# A minibinder against a Bacillaceae acetyltransferase

The site on this Bacillaceae acetyltransferase posed a mixed chemical problem. An exposed strand offered backbone hydrogen bonds, while nonpolar side chains between that strand and a helix lay among both acidic and basic residues. A binder had to cover the oily surface and accommodate charges of either sign. All structures and binding effects described here were computed, and none was measured.

Target sequence: MIQRQDDARELIRRKVVDYNVEQLSKHVKTPLEKVAFVIEEEGELVGGVSGTMFWQHLHLDFLWVAENKRGNQYGKKLLKKIENLAEKKACNLILLDTFSFQAPGFYLRQGYEICGKVDNHPQGHTQYFFQKRLT

Starting binder, 89 residues: VNLPLTLSQVKEGEVEVTLAKEDDPEIRGSTLKKKFYKIEPVKDFSSGEILTVAVADVIRTYKSGKTEDLAGMFFFDKDGKIVDYTVSN

In silico complex, binder last:
Amino acid sequence: MIQRQDDARELIRRKVVDYNVEQLSKHVKTPLEKVAFVIEEEGELVGGVSGTMFWQHLHLDFLWVAENKRGNQYGKKLLKKIENLAEKKACNLILLDTFSFQAPGFYLRQGYEICGKVDNHPQGHTQYFFQKRLT
Amino acid sequence: VNLPLTLSQVKEGEVEVTLAKEDDPEIRGSTLKKKFYKIEPVKDFSSGEILTVAVADVIRTYKSGKTEDLAGMFFFDKDGKIVDYTVSN
Repeated sequence: MIQRQDDARELIRRKVVDYNVEQLSKHVKTPLEKVAFVIEEEGELVGGVSGTMFWQHLHLDFLWVAENKRGNQYGKKLLKKIENLAEKKACNLILLDTFSFQAPGFYLRQGYEICGKVDNHPQGHTQYFFQKRLT
Repeated sequence: VNLPLTLSQVKEGEVEVTLAKEDDPEIRGSTLKKKFYKIEPVKDFSSGEILTVAVADVIRTYKSGKTEDLAGMFFFDKDGKIVDYTVSN
């Protein structure tokens, strides 16, 4: 019998993680690391980048720069910082998704390649999937 | 999409195309720079089709004479006909 049980989400996650550990070779199973870099000015947060690393890849979770600080290359600096960490940690791939109402052109100019898209998600917009292979 | 750009023209290089009119009254126009960085297949998950994307610089020009460098993604179907494009920061 199928039942709704929202508090089982963590249990289900654990079952899948345990299966993945059994399927993957030891050198592929790099430790899960959640990382972030920030820029502060005069005690105020003006930008940040966060990501999750595992399986020799970085998923770029968020990149943000305060509106009044945009145009100062902070986004590029933050992105380079987390990319350098990924390279140091032997990642060979960076993955992210972004939306047409955000700044997909920024990633294109940083050497990312679009590999997929979903139209009308959210409604009236497009979701783009990007990758960057690290040699 | 009503842009006079085909995949054959992109592969020939040296293409100048004025993009559609912008709604911002301070923008005079946007012009495709003739440099395409990449031409790659891309999966359109909505249609299930494999499209070709061409990536290029786009220059936005303001009435003040100020310019802005943007990036453009131009999507072509299997016949080389443009089906969509996006220009952004």

Each design was compared with the parent sequence, meaning the best design up to that point. All mutations were in the binder.

## The central sheet and its borders

Phe75Ile was predicted to impair binding. In the parent sequence, the ring on the binder's fourth strand lay against target Ile114 and Lys117, whereas the mutant could not be placed reliably on the target. Isoleucine is also nonpolar, so the reach or flat shape of the ring may have mattered.

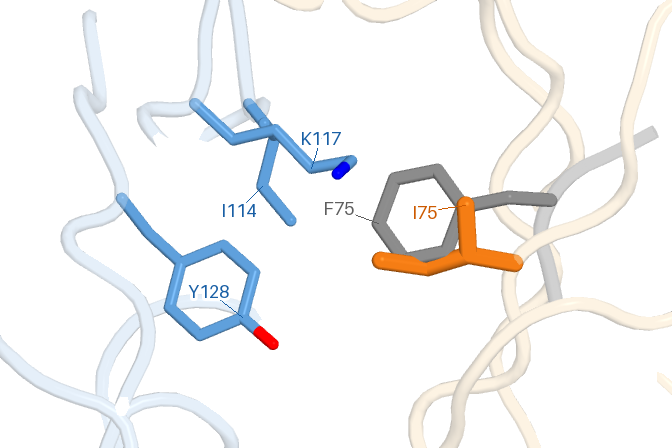
Phe75Ile is shown with the old side chain in gray, the new one in orange, and target Ile114, Lys117 and Tyr128 in blue. Only one of the repeated predictions is pictured each time, with dashes for its possible hydrogen bonds; the text follows the consensus of the predictions, so the two can differ.

Lys81Asn left predicted binding essentially unchanged and was not kept. Neither residue made steady contact with the target from this loop. Binder Met73 gained contact with target Pro104, and binder Phe75 with target Tyr128, without evident benefit.

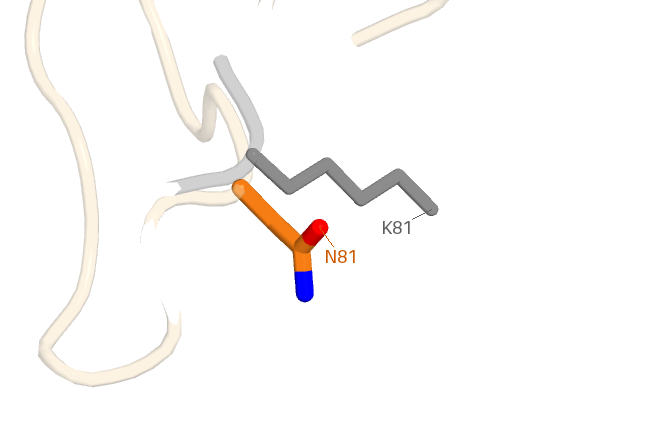
Lys81Asn is shown with no target residue near enough to draw.

Ser88Thr made little difference to predicted binding. Threonine preserved the fifth strand's contact with target Pro104 but lost serine's hydrogen bond to the backbone of target Gly105. Some packing elsewhere also shifted. The bond appeared dispensable in this setting, but the mutation offered no advantage and serine stayed.

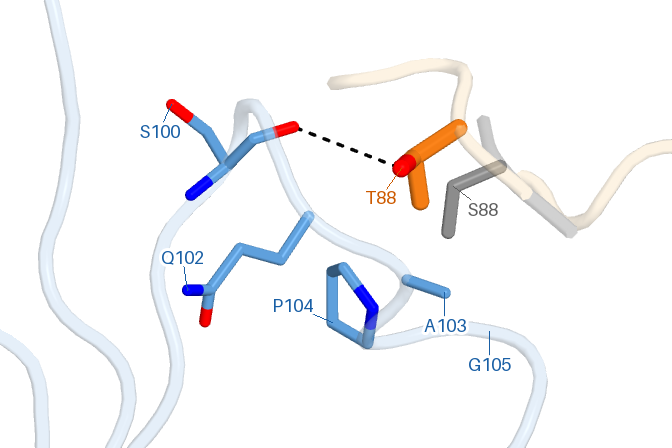
Ser88Thr is shown beside target Ser100, Gln102, Ala103, Pro104 and Gly105.

With Phe45Leu, binding was predicted to stay about the same. Leucine kept the backbone hydrogen bond to target Lys117 and still touched target Lys117, Val118 and Phe129, though no longer Gly116. A smaller nonpolar side chain apparently sufficed in this loop. The parent sequence was retained.

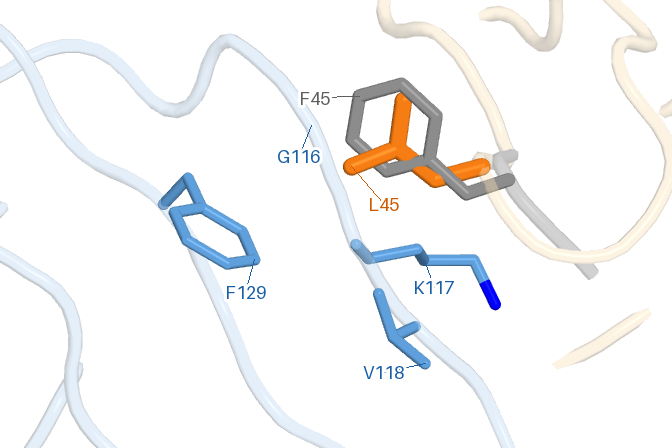
Phe45Leu is shown with target Gly116, Lys117, Val118 and Phe129.

The Ser46Leu/Val53Met/Met73Trp design was predicted to impair binding severely. Binder Ser46 had hydrogen-bonded to the backbone of target Asp119, binder Val53 had touched target Ile114, and binder Met73 had nestled among target Leu108, Ile114 and Tyr128. No dependable complex emerged for the mutant. Every side chain grew, making crowding plausible, but no single mutation could be blamed.

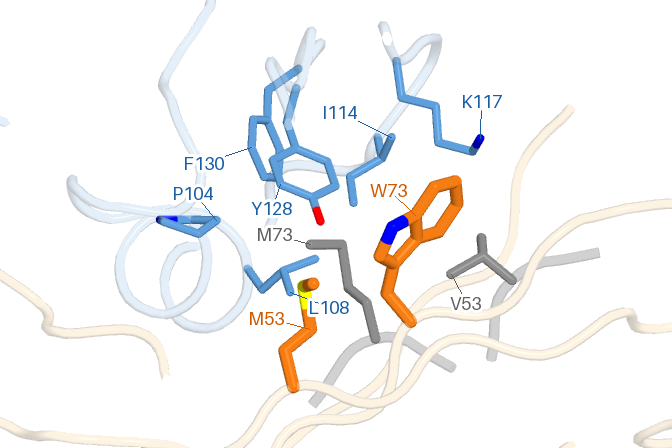
Met73Trp and Val53Met are shown with target Pro104, Leu108, Ile114, Lys117, Tyr128 and Phe130.

Ala71Tyr had no appreciable effect on predicted binding and was set aside. Alanine met the target helix at Gly105 and Leu108, while tyrosine met it at Gly105 and Arg109. Among other shifts, binder Thr86 lost its hydrogen bond to target Tyr128, so gains and losses may have cancelled.

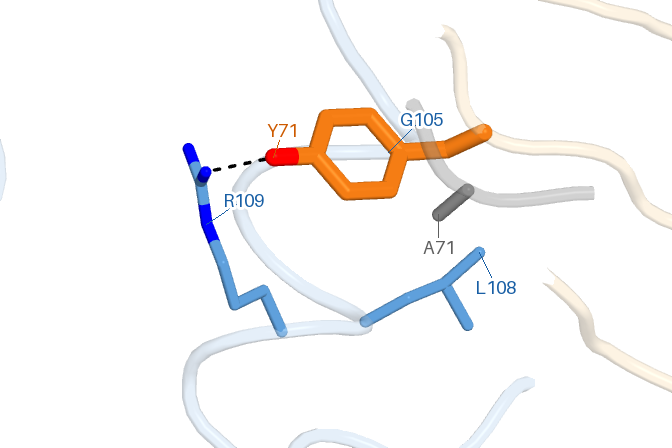
Ala71Tyr is shown against target Gly105, Leu108 and Arg109.

Val53Leu/Phe75Gln/Asn89Ser was predicted to impair binding, and its bound arrangement was uncertain. In the parent sequence, Val53 and Phe75 both covered target Ile114, and Asn89 made backbone hydrogen bonds with target Gly105 and Phe106. Losing the ring was a plausible cause, given Phe75Ile, although this design did not separate the mutations.

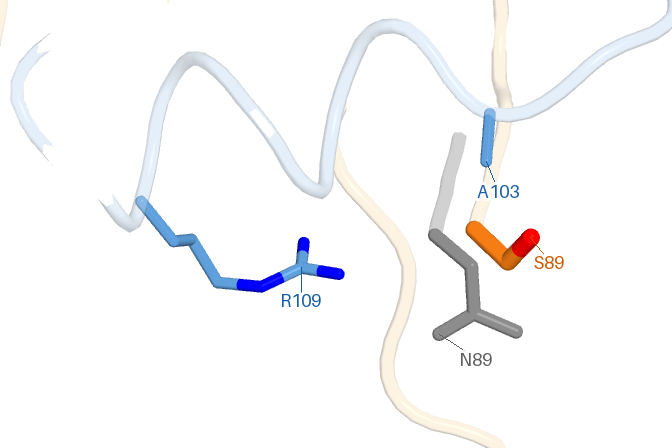
Asn89Ser is shown with target Ala103 and Arg109.

## The surface around target Asp119 and Tyr128

Asp44Asn was predicted to improve binding and entered the parent sequence. The aspartate, on the second strand, had formed a salt bridge with target Lys117 but also sat near the negative charge of target Asp119. Asparagine still touched Lys117 and now hydrogen-bonded to Asp119, while binder Asp84 took up a salt bridge with that lysine. The neutral amide probably relieved repulsion at little cost.

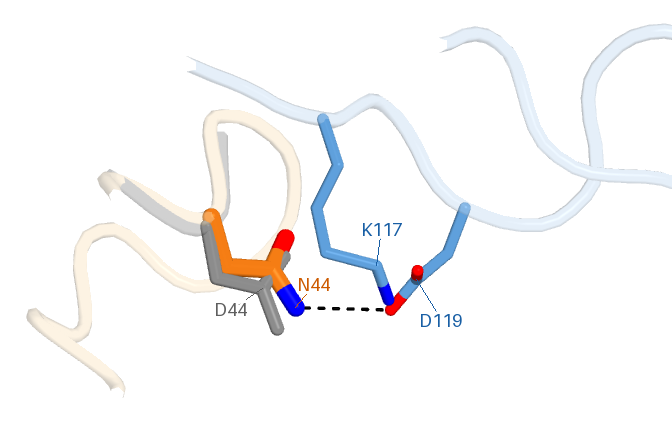
Asp44Asn is shown with target Lys117 and Asp119.

Adding Thr86Val improved predicted binding further, and it too was carried forward. Threonine, on the fifth strand, had touched and hydrogen-bonded to target Tyr128. Valine gave up the bond but rested against target Ser100 and Pro104 as well as Tyr128. A methyl in place of a hydroxyl likely suited the proline and tyrosine rings. New salt bridges, from binder Lys38 to target Glu113 and binder Asp57 to target Arg109, may also have contributed.

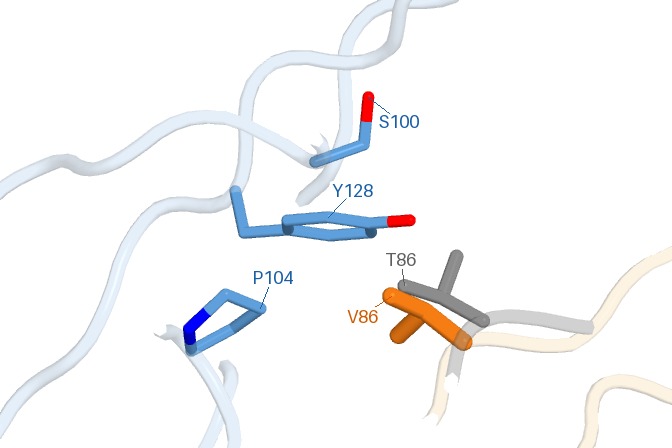
Thr86Val is shown with target Ser100, Pro104 and Tyr128.

## The target helix and the Glu113 edge

Ala71Tyr, now made alongside Asn44 and Val86, was predicted to impair binding sharply. Alanine had contacted target Gly105, Leu108 and Arg109. Tyrosine exchanged Leu108 for Phe106, and the salt bridge between binder Lys38 and target Glu113 disappeared. Because the same mutation had been tolerated earlier, the revised interface may have left less freedom to accommodate a large ring.

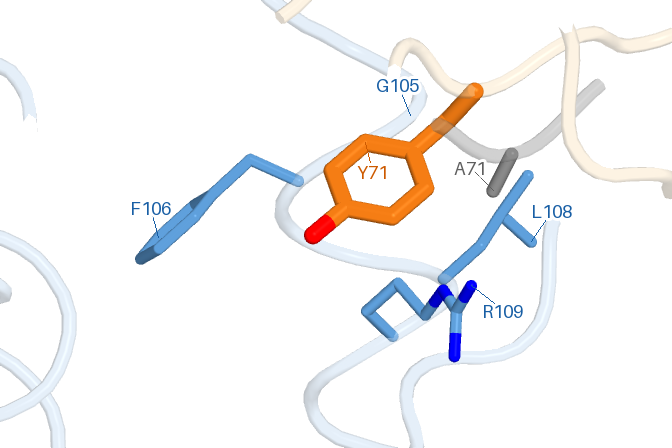
Ala71Tyr is shown with target Gly105, Phe106, Leu108 and Arg109.

The charge reversal Glu40Lys was predicted to improve binding and was adopted. Glutamate on the second strand had faced the like charge of target Glu113. Lysine instead formed a salt bridge with it and a hydrogen bond to the backbone of target Ile114. Turning repulsion into attraction was the likely explanation. Meanwhile, target Arg109 traded its salt bridge with binder Asp57 for a hydrogen bond to the backbone of binder Asp69.

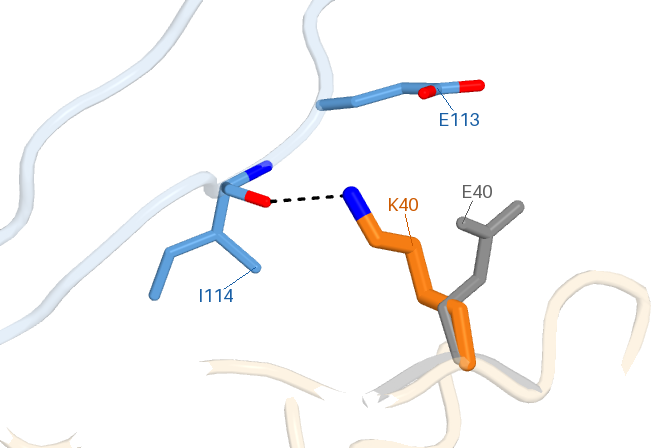
Glu40Lys is shown with target Glu113 and Ile114.

Predicted binding held steady with Thr67Lys, so the parent sequence stood. Neither side chain consistently reached the target from this fourth-strand position. The bond between binder Asp69 and target Arg109 was lost without apparent cost.

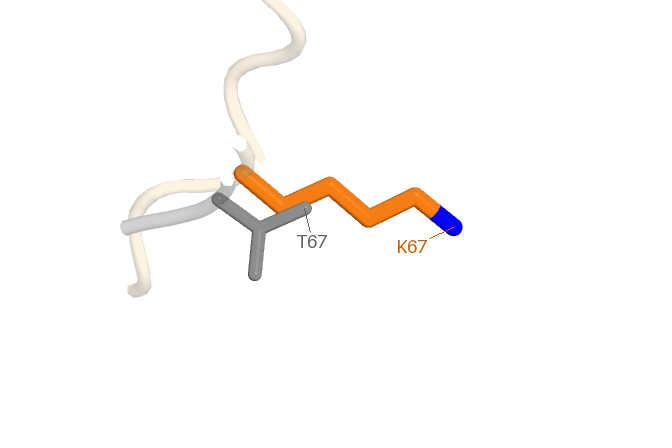
Thr67Lys is shown with no target residue in drawing range.

Together, Lys40Met/Asp84Glu/Ser88Asp were predicted to impair binding greatly. Binder Met40 touched target Glu113 but lacked lysine's salt bridge and hydrogen bond. Binder Glu84 still paired with target Lys117, remained near target Asp119, and added a hydrogen bond to target Tyr128. Binder Asp88 kept serine's contacts with target Ala103, Pro104 and Gly105. Removing the lysine was the most visible loss, but the cost of partly burying a new charge at position 88 could not be excluded.

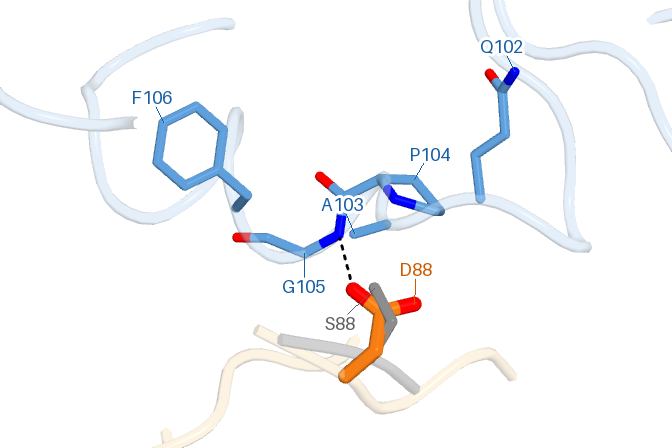
Ser88Asp is shown with target Gln102, Ala103, Pro104, Gly105 and Phe106.

## The periphery and the pairing strand

Lys21Asp/Lys34Ile/Thr67Lys was predicted to improve binding and became the parent sequence. These positions, in a loop and the second and fourth strands respectively, had no steady target contact before or after mutation. Elsewhere some packing was lost, so the contacts did not explain the gain. Thr67Lys alone had been neutral, which pointed to the other mutations or to the combination.

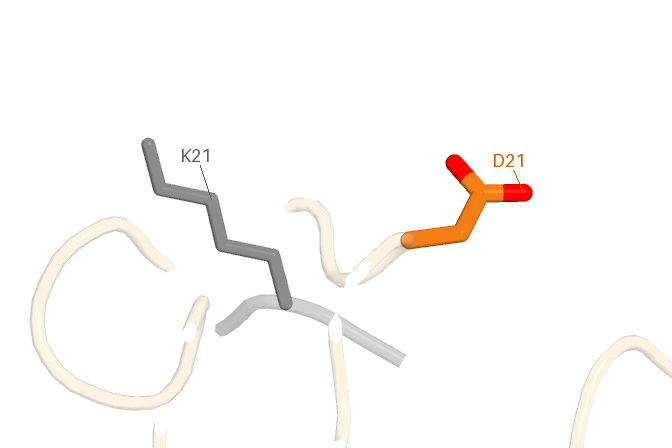
Lys21Asp is shown with the old binder overlaid on the new pose and no target residue near enough to draw.

A large impairment of binding was predicted for Lys40Pro. Proline made no steady target contact, forfeiting the salt bridge to target Glu113 and the hydrogen bond to target Ile114. It also lacks a backbone amide hydrogen and may have distorted the strand that paired with the target. Lysine stayed.

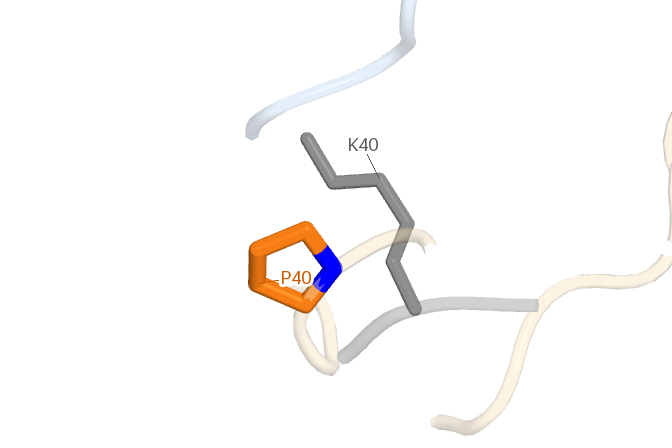
Lys40Pro is shown with the old binder superimposed on the new pose and no target residue in drawing range.

Phe45Trp was predicted neither to improve nor to impair binding noticeably, and was not adopted. Tryptophan kept the backbone hydrogen bond to target Lys117 and covered target Gly116, Val118 and Phe129, but no longer packed against Lys117. Taken with the leucine design, this suggested that the loop accepted nonpolar side chains of several sizes.

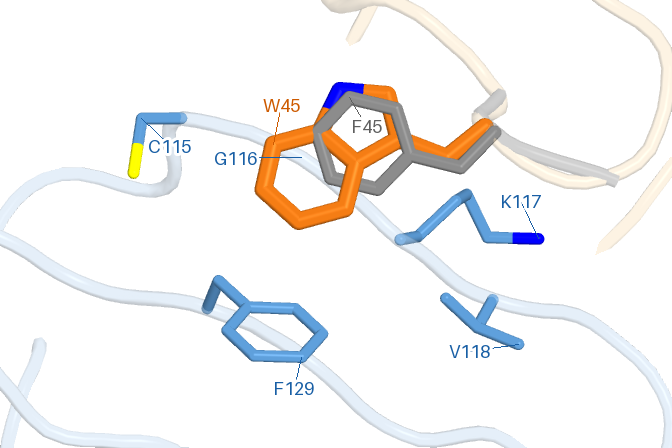
Phe45Trp is shown with target Cys115, Gly116, Lys117, Val118 and Phe129.

## The whole interface

The best design carried Lys21Asp/Lys34Ile/Glu40Lys/Asp44Asn/Thr67Lys/Thr86Val. It was predicted to bind far better than the starting binder, and its interface was modelled with confidence.

Final sequence: VNLPLTLSQVKEGEVEVTLADEDDPEIRGSTLKIKFYKIKPVKNFSSGEILTVAVADVIRTYKSGKKEDLAGMFFFDKDGKIVDYVVSN

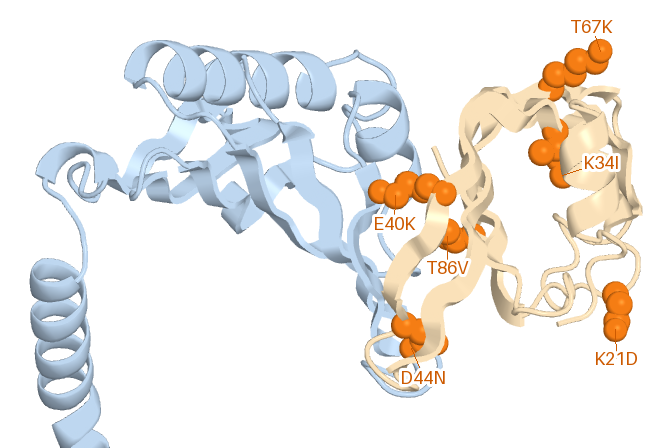
The final complex is shown with the target in pale blue, the binder in pale orange, and side chains that differ from the start as orange spheres.

The predictions favored a binder that paired its backbone with target Lys117 through positions 43 and 45 and matched the charges along that strand. This meant lysine at binder position 40 facing target Glu113, and a neutral amide at position 44 beside target Asp119. Binder Lys38 and Asp84 supplied further salt bridges.

In the nonpolar center, binder Met73 and Phe75 covered target Ile114 and Tyr128, and valine was preferred to threonine at binder position 86. Binder position 45 accepted leucine, phenylalanine or tryptophan, while alanine was the safer choice at position 71 against the target helix. The predictions argued against acidic residues at binder positions 40 and 44, proline at 40, loss of the ring at 75, and enlarging 46, 53 and 73 together.